# Side-chain recognition between a minibinder and a DUF4180 protein

The target was the DUF4180 domain-containing protein from the Terrabacteria group.

Target sequence: MTTTLETIHDVPVLMCAAEGGRIARESDALDLIGDAGYQGAGWVVVPVERFDEAFFELRTRVAGDIVQKFVQYGVRLAVIGDISRHTEASSSLRDFVRECNRGRQTWFLTDLDELRDRLRG

Starting binder sequence: MNYEIRVVREDGEDAEIIFAIIRADGKQHVLTAEWPYDSDEPRAEVKDPEDEELAELLLEHLRSQ

Co-folded model of the target and the binder:
């Protein structure tokens, strides 16, 4: 099992390990969403290493498909890691990330410290 | 009902691909739509009936642009 339930500022969070299977399609998202529901977590935290390059290429629809599933089932998603090589190469991805980060449903953050800060309040 | 729609557009092979962030009633939604290059109409796949009203709002927004 490559997930761990943690509590950050009283928020239950399902933490995914950096090592593990690819998260590449809707069915992968549904598996994580189901695990989160079973364990009582409202957030799933996924390191960037778990995604293929296609996730960060908006035209593939992989990111849209995955993110939309989390929204549909009311489970929040945080993608953790340095994605600057992707956002420097694509202004549309940079805009998407920026708009997501303005809310509290889907976050693209550099590290766990940033996640802890955001969950505080 | 107050809402805000922000769209990000990406060129696909046969269609413009649209990612929408819609904020309404303190909630945030992400929807995907497309506008085929050979069509007068945008379209969105609605997998959950709950999203049908948001999808219609998005499509109306796209038509008005």

All structures and binding effects described here were computed, and experiments might show something different.

## The binder's loop and first strand

The first candidate changed Asp48 to Asn in a binder loop, and the modelled interaction got stronger. Both side chains rested against target Gln72, but neighbouring binder Lys47 gained a salt bridge to target Asp65. Removing a negative charge may have freed the lysine to pair across the interface. This candidate became the parent sequence, the basis for further replacements.

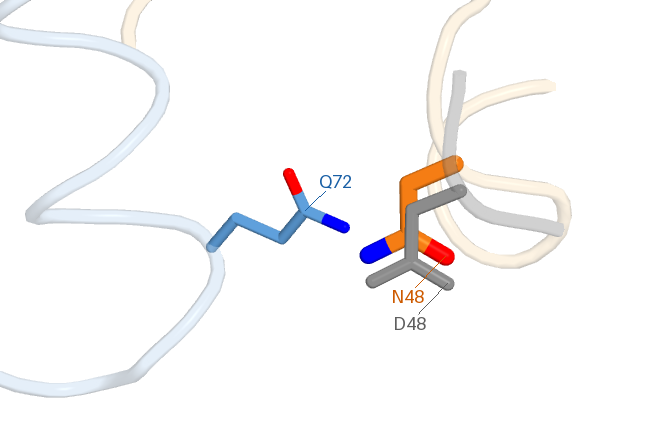
Asp48 to Asn beside target Gln72, with the old side chain gray, the new one orange and the target blue. In every panel, a dashed line is a polar contact in that particular model; the discussion ignores those that don't recur across predictions.

Changing Glu10 to Ala, in the first strand, weakened the modelled interaction and was not kept. Glutamate had lain against target Leu58 and Arg59 and hydrogen-bonded to Ser92, whereas alanine hardly reached them. A new backbone hydrogen bond from binder Arg9 to target Ser92 apparently could not compensate for the missing acidic side chain.

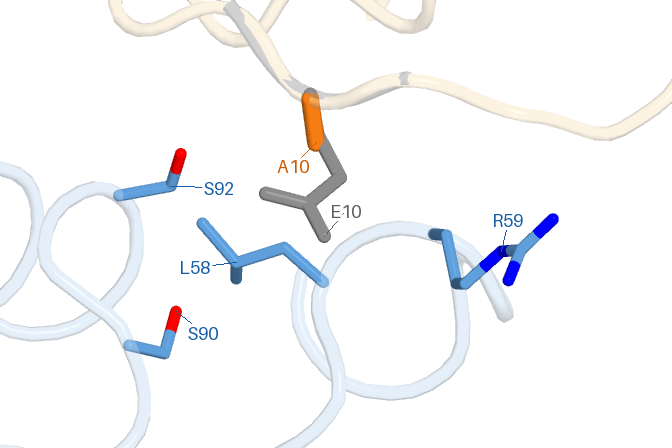
Glu10 to Ala, with target Leu58, Arg59, Ser90 and Ser92.

Val8 to Pro, on the same strand, was predicted to be damaging, so valine stayed. It had touched target Ser92, Asp95 and Phe96, of which proline retained only Asp95. Contacts also shifted elsewhere, suggesting that proline, which lacks the backbone NH used in strand pairing, disturbed the sheet's fit.

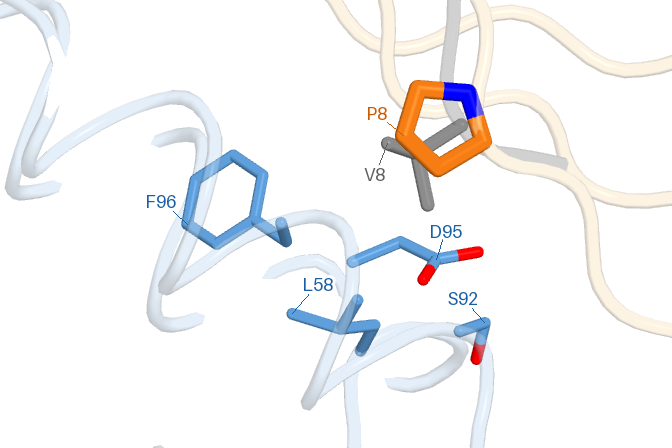
Val8 to Pro, with target Leu58, Ser92, Asp95 and Phe96.

## The sheet face against the target's helices

Phe19 to Ile, in the second strand, came out ahead in the prediction and entered the parent sequence. Isoleucine gave up the ring's contact with target Gly64 but kept the hydrophobic partners Leu58 and Phe96. Binder Glu10 gained hydrogen bonds to the backbone of target Leu58 and Arg59, so the smaller side chain may have let the surfaces settle together.

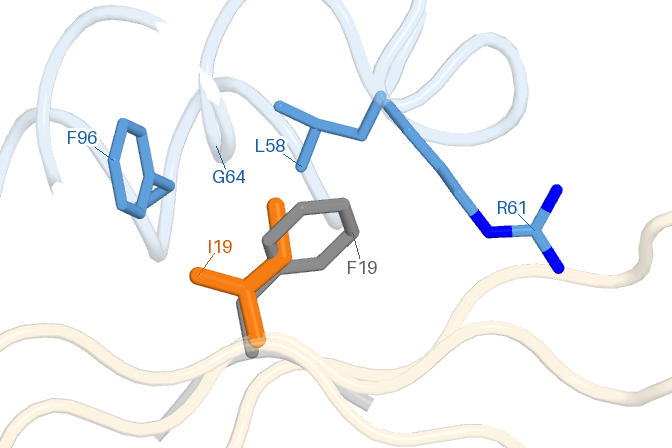
Phe19 to Ile, with target Leu58, Arg61, Gly64 and Phe96.

In the third strand, Gln28 to Tyr left the prediction about level and was not adopted. The ring preserved the contact with target Gln105 and added Val71, while binder Arg23 lost its packing against target Arg102. Covering more surface here brought no evident benefit.

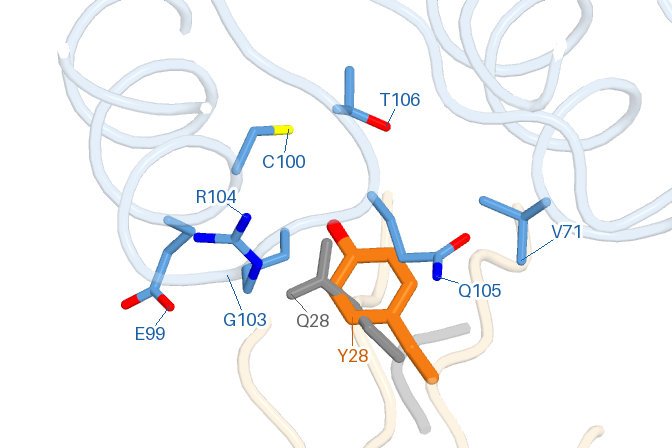
Gln28 to Tyr, with target residues including Val71, Cys100 and Gln105.

Thr32 to Ile, further along that strand, was predicted to be advantageous and was carried forward. Threonine had only grazed the target, whereas isoleucine packed against its Arg61, Gly64 and Asp65. A nonpolar branched side chain probably suited the helix surface left exposed by glycine. Binder Val30 also gained a backbone hydrogen bond to target Gln68.

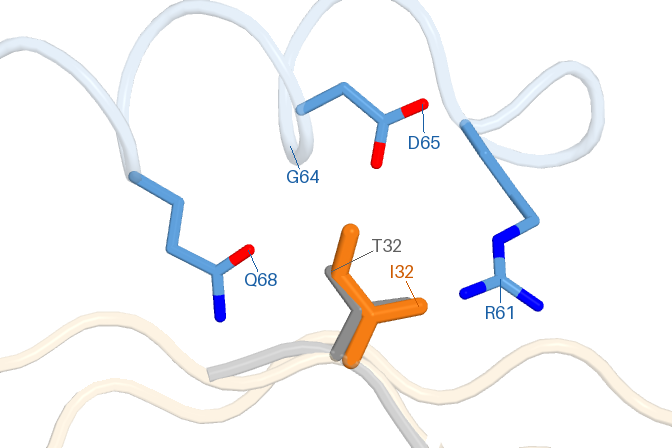
Thr32 to Ile, with target Arg61, Gly64, Asp65 and Gln68.

With Glu10 to Asp, the modelled interaction got stronger, giving a new parent sequence. Aspartate still lay against target Leu58, Arg59 and Ser92 and bonded to the Arg59 backbone, but lost the hydrogen bonds to Leu58, Ser90 and Ser92. The contacts did not explain the gain, though a shorter acid may cost less flexibility to hold in place.

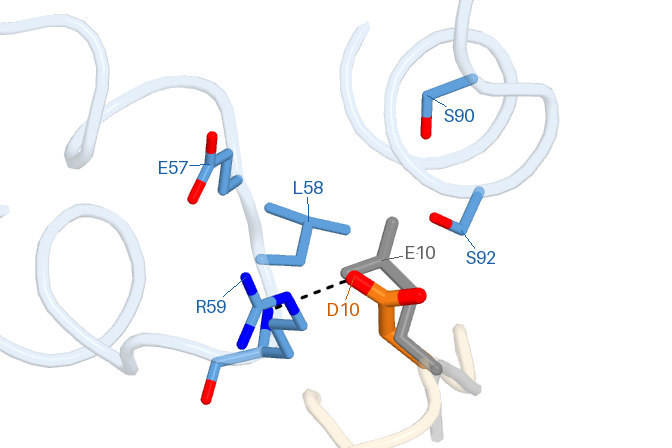
Glu10 to Asp, with target Glu57, Leu58, Arg59, Ser90 and Ser92.

The replacement Ile32 to Val was predicted to be tolerated, with no gain, and isoleucine stayed. Valine lost target Asp65 but still covered Arg61 and Gly64. Because valine is close to threonine in size, nonpolar character seemed to matter more here than length.

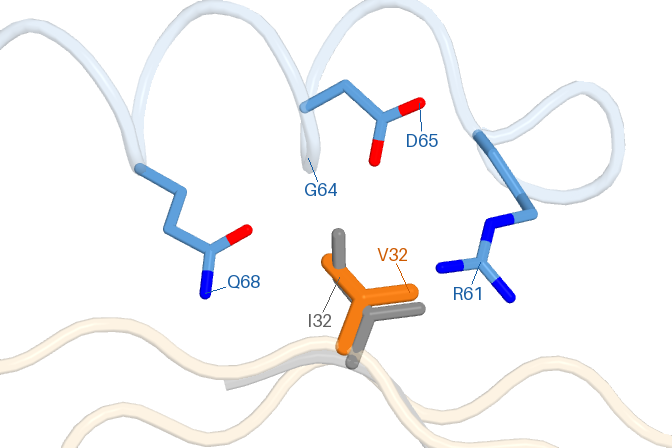
Ile32 to Val, with target Arg61, Gly64, Asp65 and Gln68.

The candidate with Ile19 to Asn fell behind in the prediction and was dropped. Asparagine kept target Phe96 but lost Leu58, and binder Asp10 lost its hydrogen bond to the target Arg59 backbone. An amide was probably a poor match for hydrophobic neighbours that could not replace its bonds to water.

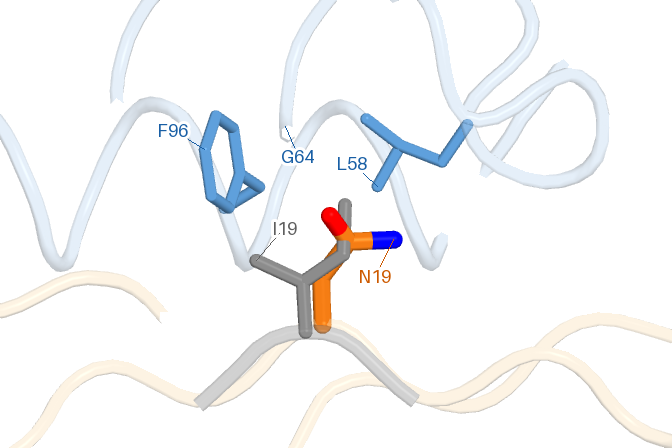
Ile19 to Asn, with target Leu58, Gly64 and Phe96.

## The polar rim and the hydrophobic centre

Gln28 to Asn came out far behind in the prediction and was discarded. Glutamine had rested on target Gln105, but with the shorter amide the binder could not be placed reliably on the target. That modest original contact did not explain so large an effect.

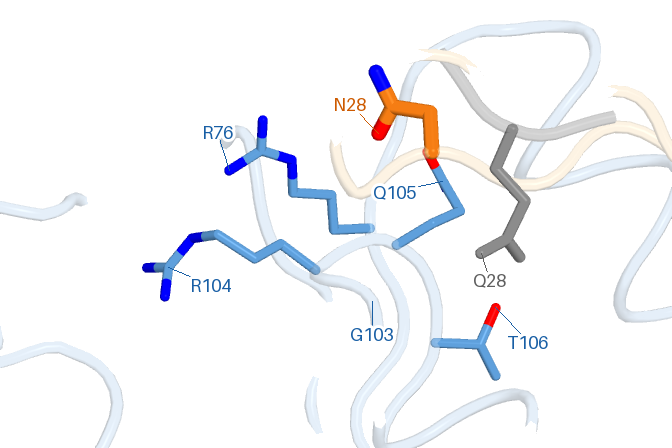
Gln28 to Asn, overlaid on the parent's pose, with target residues including Gly103, Arg104 and Gln105.

Changing Glu34 to Gln, in the third strand, made little difference to the modelled interaction, and the parent sequence stood. The salt bridge to target Arg61 gave way to a glancing contact. That ion pair appeared to contribute little, as often happens where water competes for the charges.

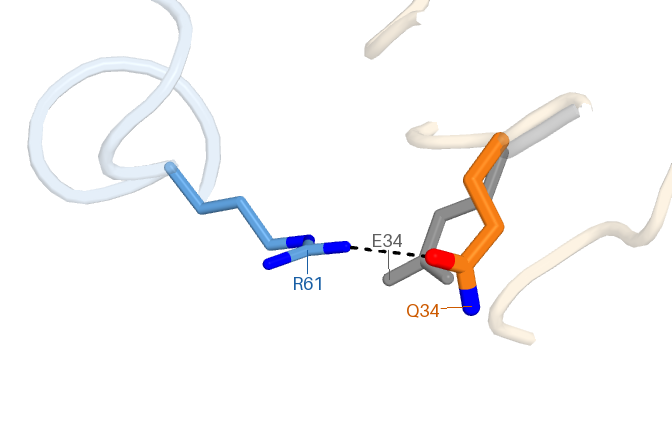
Glu34 to Gln, with target Arg61.

The reversal Ile19 to Phe made the modelled interaction weaker and was not retained. The ring regained target Gly64 alongside Leu58 and Phe96, but binder Asp10 no longer packed against target Leu58 and Arg59. This supported the inference that bulk at position 19 hindered the neighbouring strand's fit.

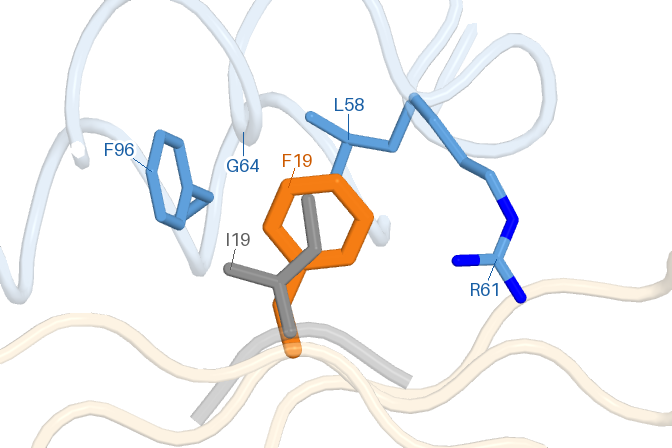
Ile19 to Phe, with target Leu58, Arg61, Gly64 and Phe96.

Arg6 to Pro, in the first strand, came out about even in the prediction and was not taken up. Proline maintained the contact with target Glu99 and removed a positive charge near target Arg102. Relief of that repulsion may have offset any cost to the strand.

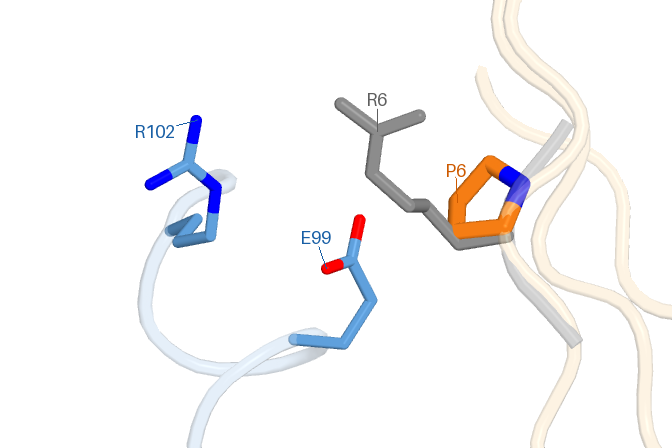
Arg6 to Pro, with target Glu99 and Arg102.

In the second strand, Arg23 to Gln was predicted to be damaging, so arginine remained. It had engaged target Glu99 through both a salt bridge and a hydrogen bond to the backbone, while glutamine found no lasting partner. Arginine's reach and charge probably both served this site.

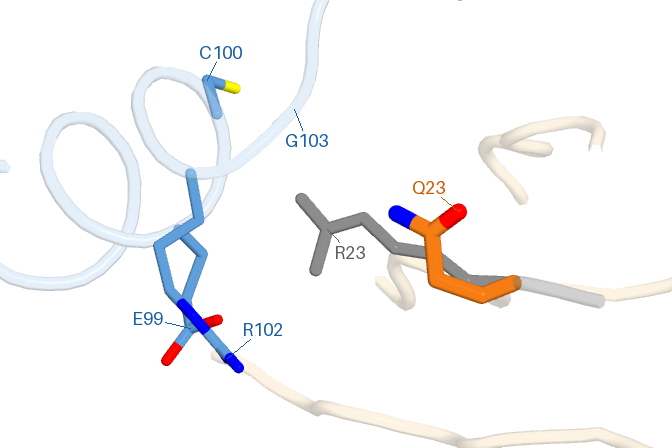
Arg23 to Gln, with target Glu99, Cys100, Arg102 and Gly103.

The modelled interaction also weakened with Ile17 to Gln, on the same strand, and the candidate was set aside. Both residues lay against target Arg59 and Arg61, so the contacts offered no clear cause. Isoleucine may have better matched the hydrocarbon stems of those arginines.

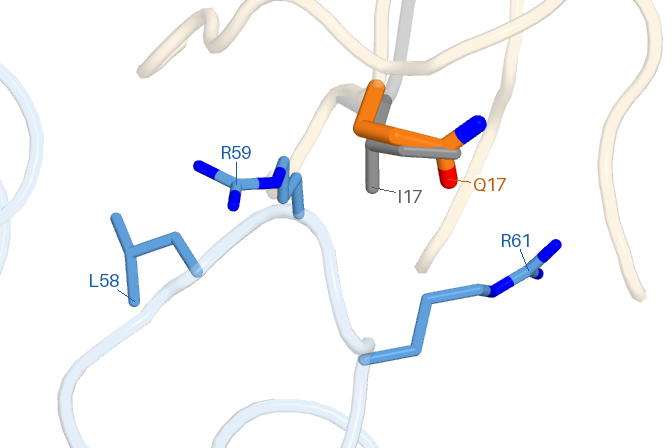
Ile17 to Gln, with target Leu58, Arg59 and Arg61.

## The strands flanking the centre

Asp10 to His was predicted to be severely damaging and was rejected. Aspartate had fitted against target Leu58, Arg59 and Ser92, but histidine yielded no trustworthy arrangement of the complex. A bulky ring without negative charge may have been unsuited to the space beside Arg59.

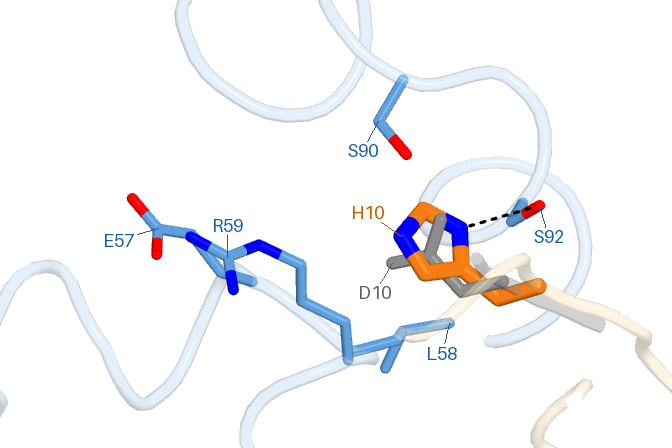
Asp10 to His, with target Glu57, Leu58, Arg59, Ser90 and Ser92.

A candidate combining Val30 to Tyr, Leu31 to Ile and Glu45 to Asp came out ahead in the prediction, and all three replacements joined the parent sequence. In the third strand, Val30 had touched only target Gln68. Tyrosine kept the backbone hydrogen bond to that residue, spread its ring across target Val67, Val71, Phe96 and Cys100, and hydrogen-bonded to Thr106.

Binder position 31 only brushed target Gln68 before and after. Position 45, in the fourth strand, lost a salt bridge to target Arg61 and sat near the like charge of target Asp65. Tyrosine offered a plausible source of the gain, but no replacement was tested alone, so none could be given the credit.

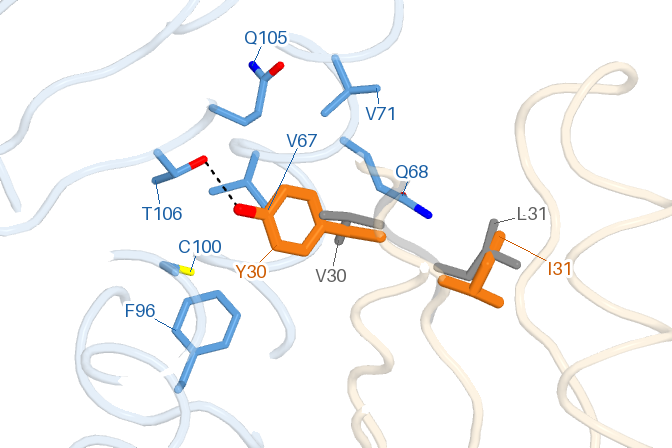
Val30 to Tyr and Leu31 to Ile, with target residues including Val67, Gln68, Val71, Phe96, Cys100 and Thr106.

Asp11 to Ala, in the first strand, was predicted to be neutral and was not carried forward. Either residue scarcely met target Arg59, suggesting that this acid contributed little to recognition.

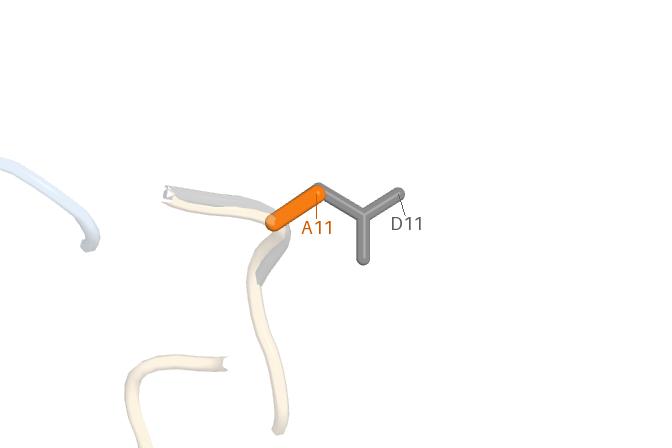
Asp11 to Ala, with no target residue near enough to be drawn.

Gln28 to Ala left the modelled interaction essentially unchanged, and glutamine was retained. Its packing against target Gln105 dwindled to marginal contacts with Gln105 and Val71. Since both alanine and tyrosine were tolerated, lost reach could not account for the earlier result with asparagine.

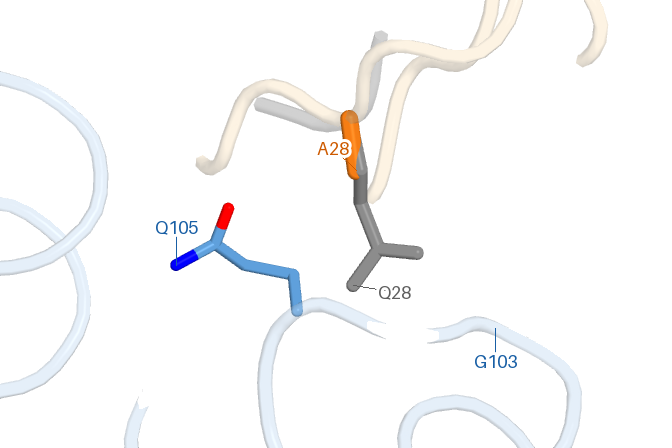
Gln28 to Ala, with target Gly103 and Gln105.

## The interface as a whole

The best design carried Glu10 to Asp, Phe19 to Ile, Val30 to Tyr, Leu31 to Ile, Thr32 to Ile, Glu45 to Asp and Asp48 to Asn. It came out far ahead of the starting binder in the prediction, and its interface was modelled with confidence.

Final binder sequence: MNYEIRVVRDDGEDAEIIIAIIRADGKQHYIIAEWPYDSDEPRADVKNPEDEELAELLLEHLRSQ

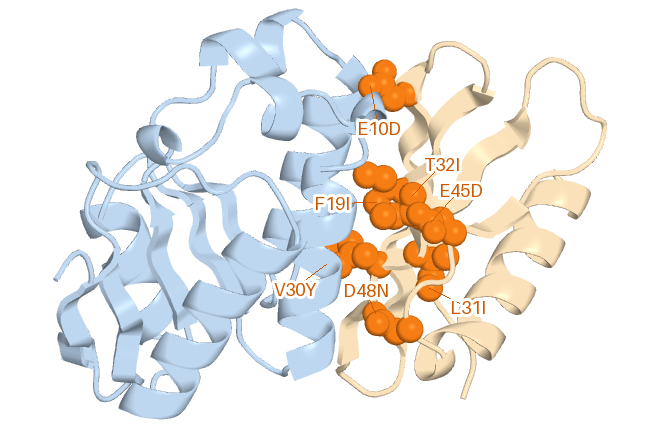
The final complex, with the target pale blue, the binder pale orange and the side chains that differ from the start as orange spheres.

The predictions favored a binder sheet with branched, nonpolar side chains: Ile19 against target Leu58 and Phe96, Val8 and Ile17 nearby, and isoleucine or valine at position 32 over target Gly64. Binder Tyr30 covered the hydrophobic patch around target Val67 and Val71, although its support came only from a combined replacement. Around this centre, the preferred binder residues were a short acid at position 10 beside target Arg59, arginine at 23 facing target Glu99, and a neutral amide at 48.

Binder positions 6, 11 and 34 each tolerated the loss of their charge. The predictions argued against proline at 8, alanine or especially histidine at 10, polar amides at 17, 19 or 23, phenylalanine at 19 and, for reasons the contacts did not reveal, asparagine at 28.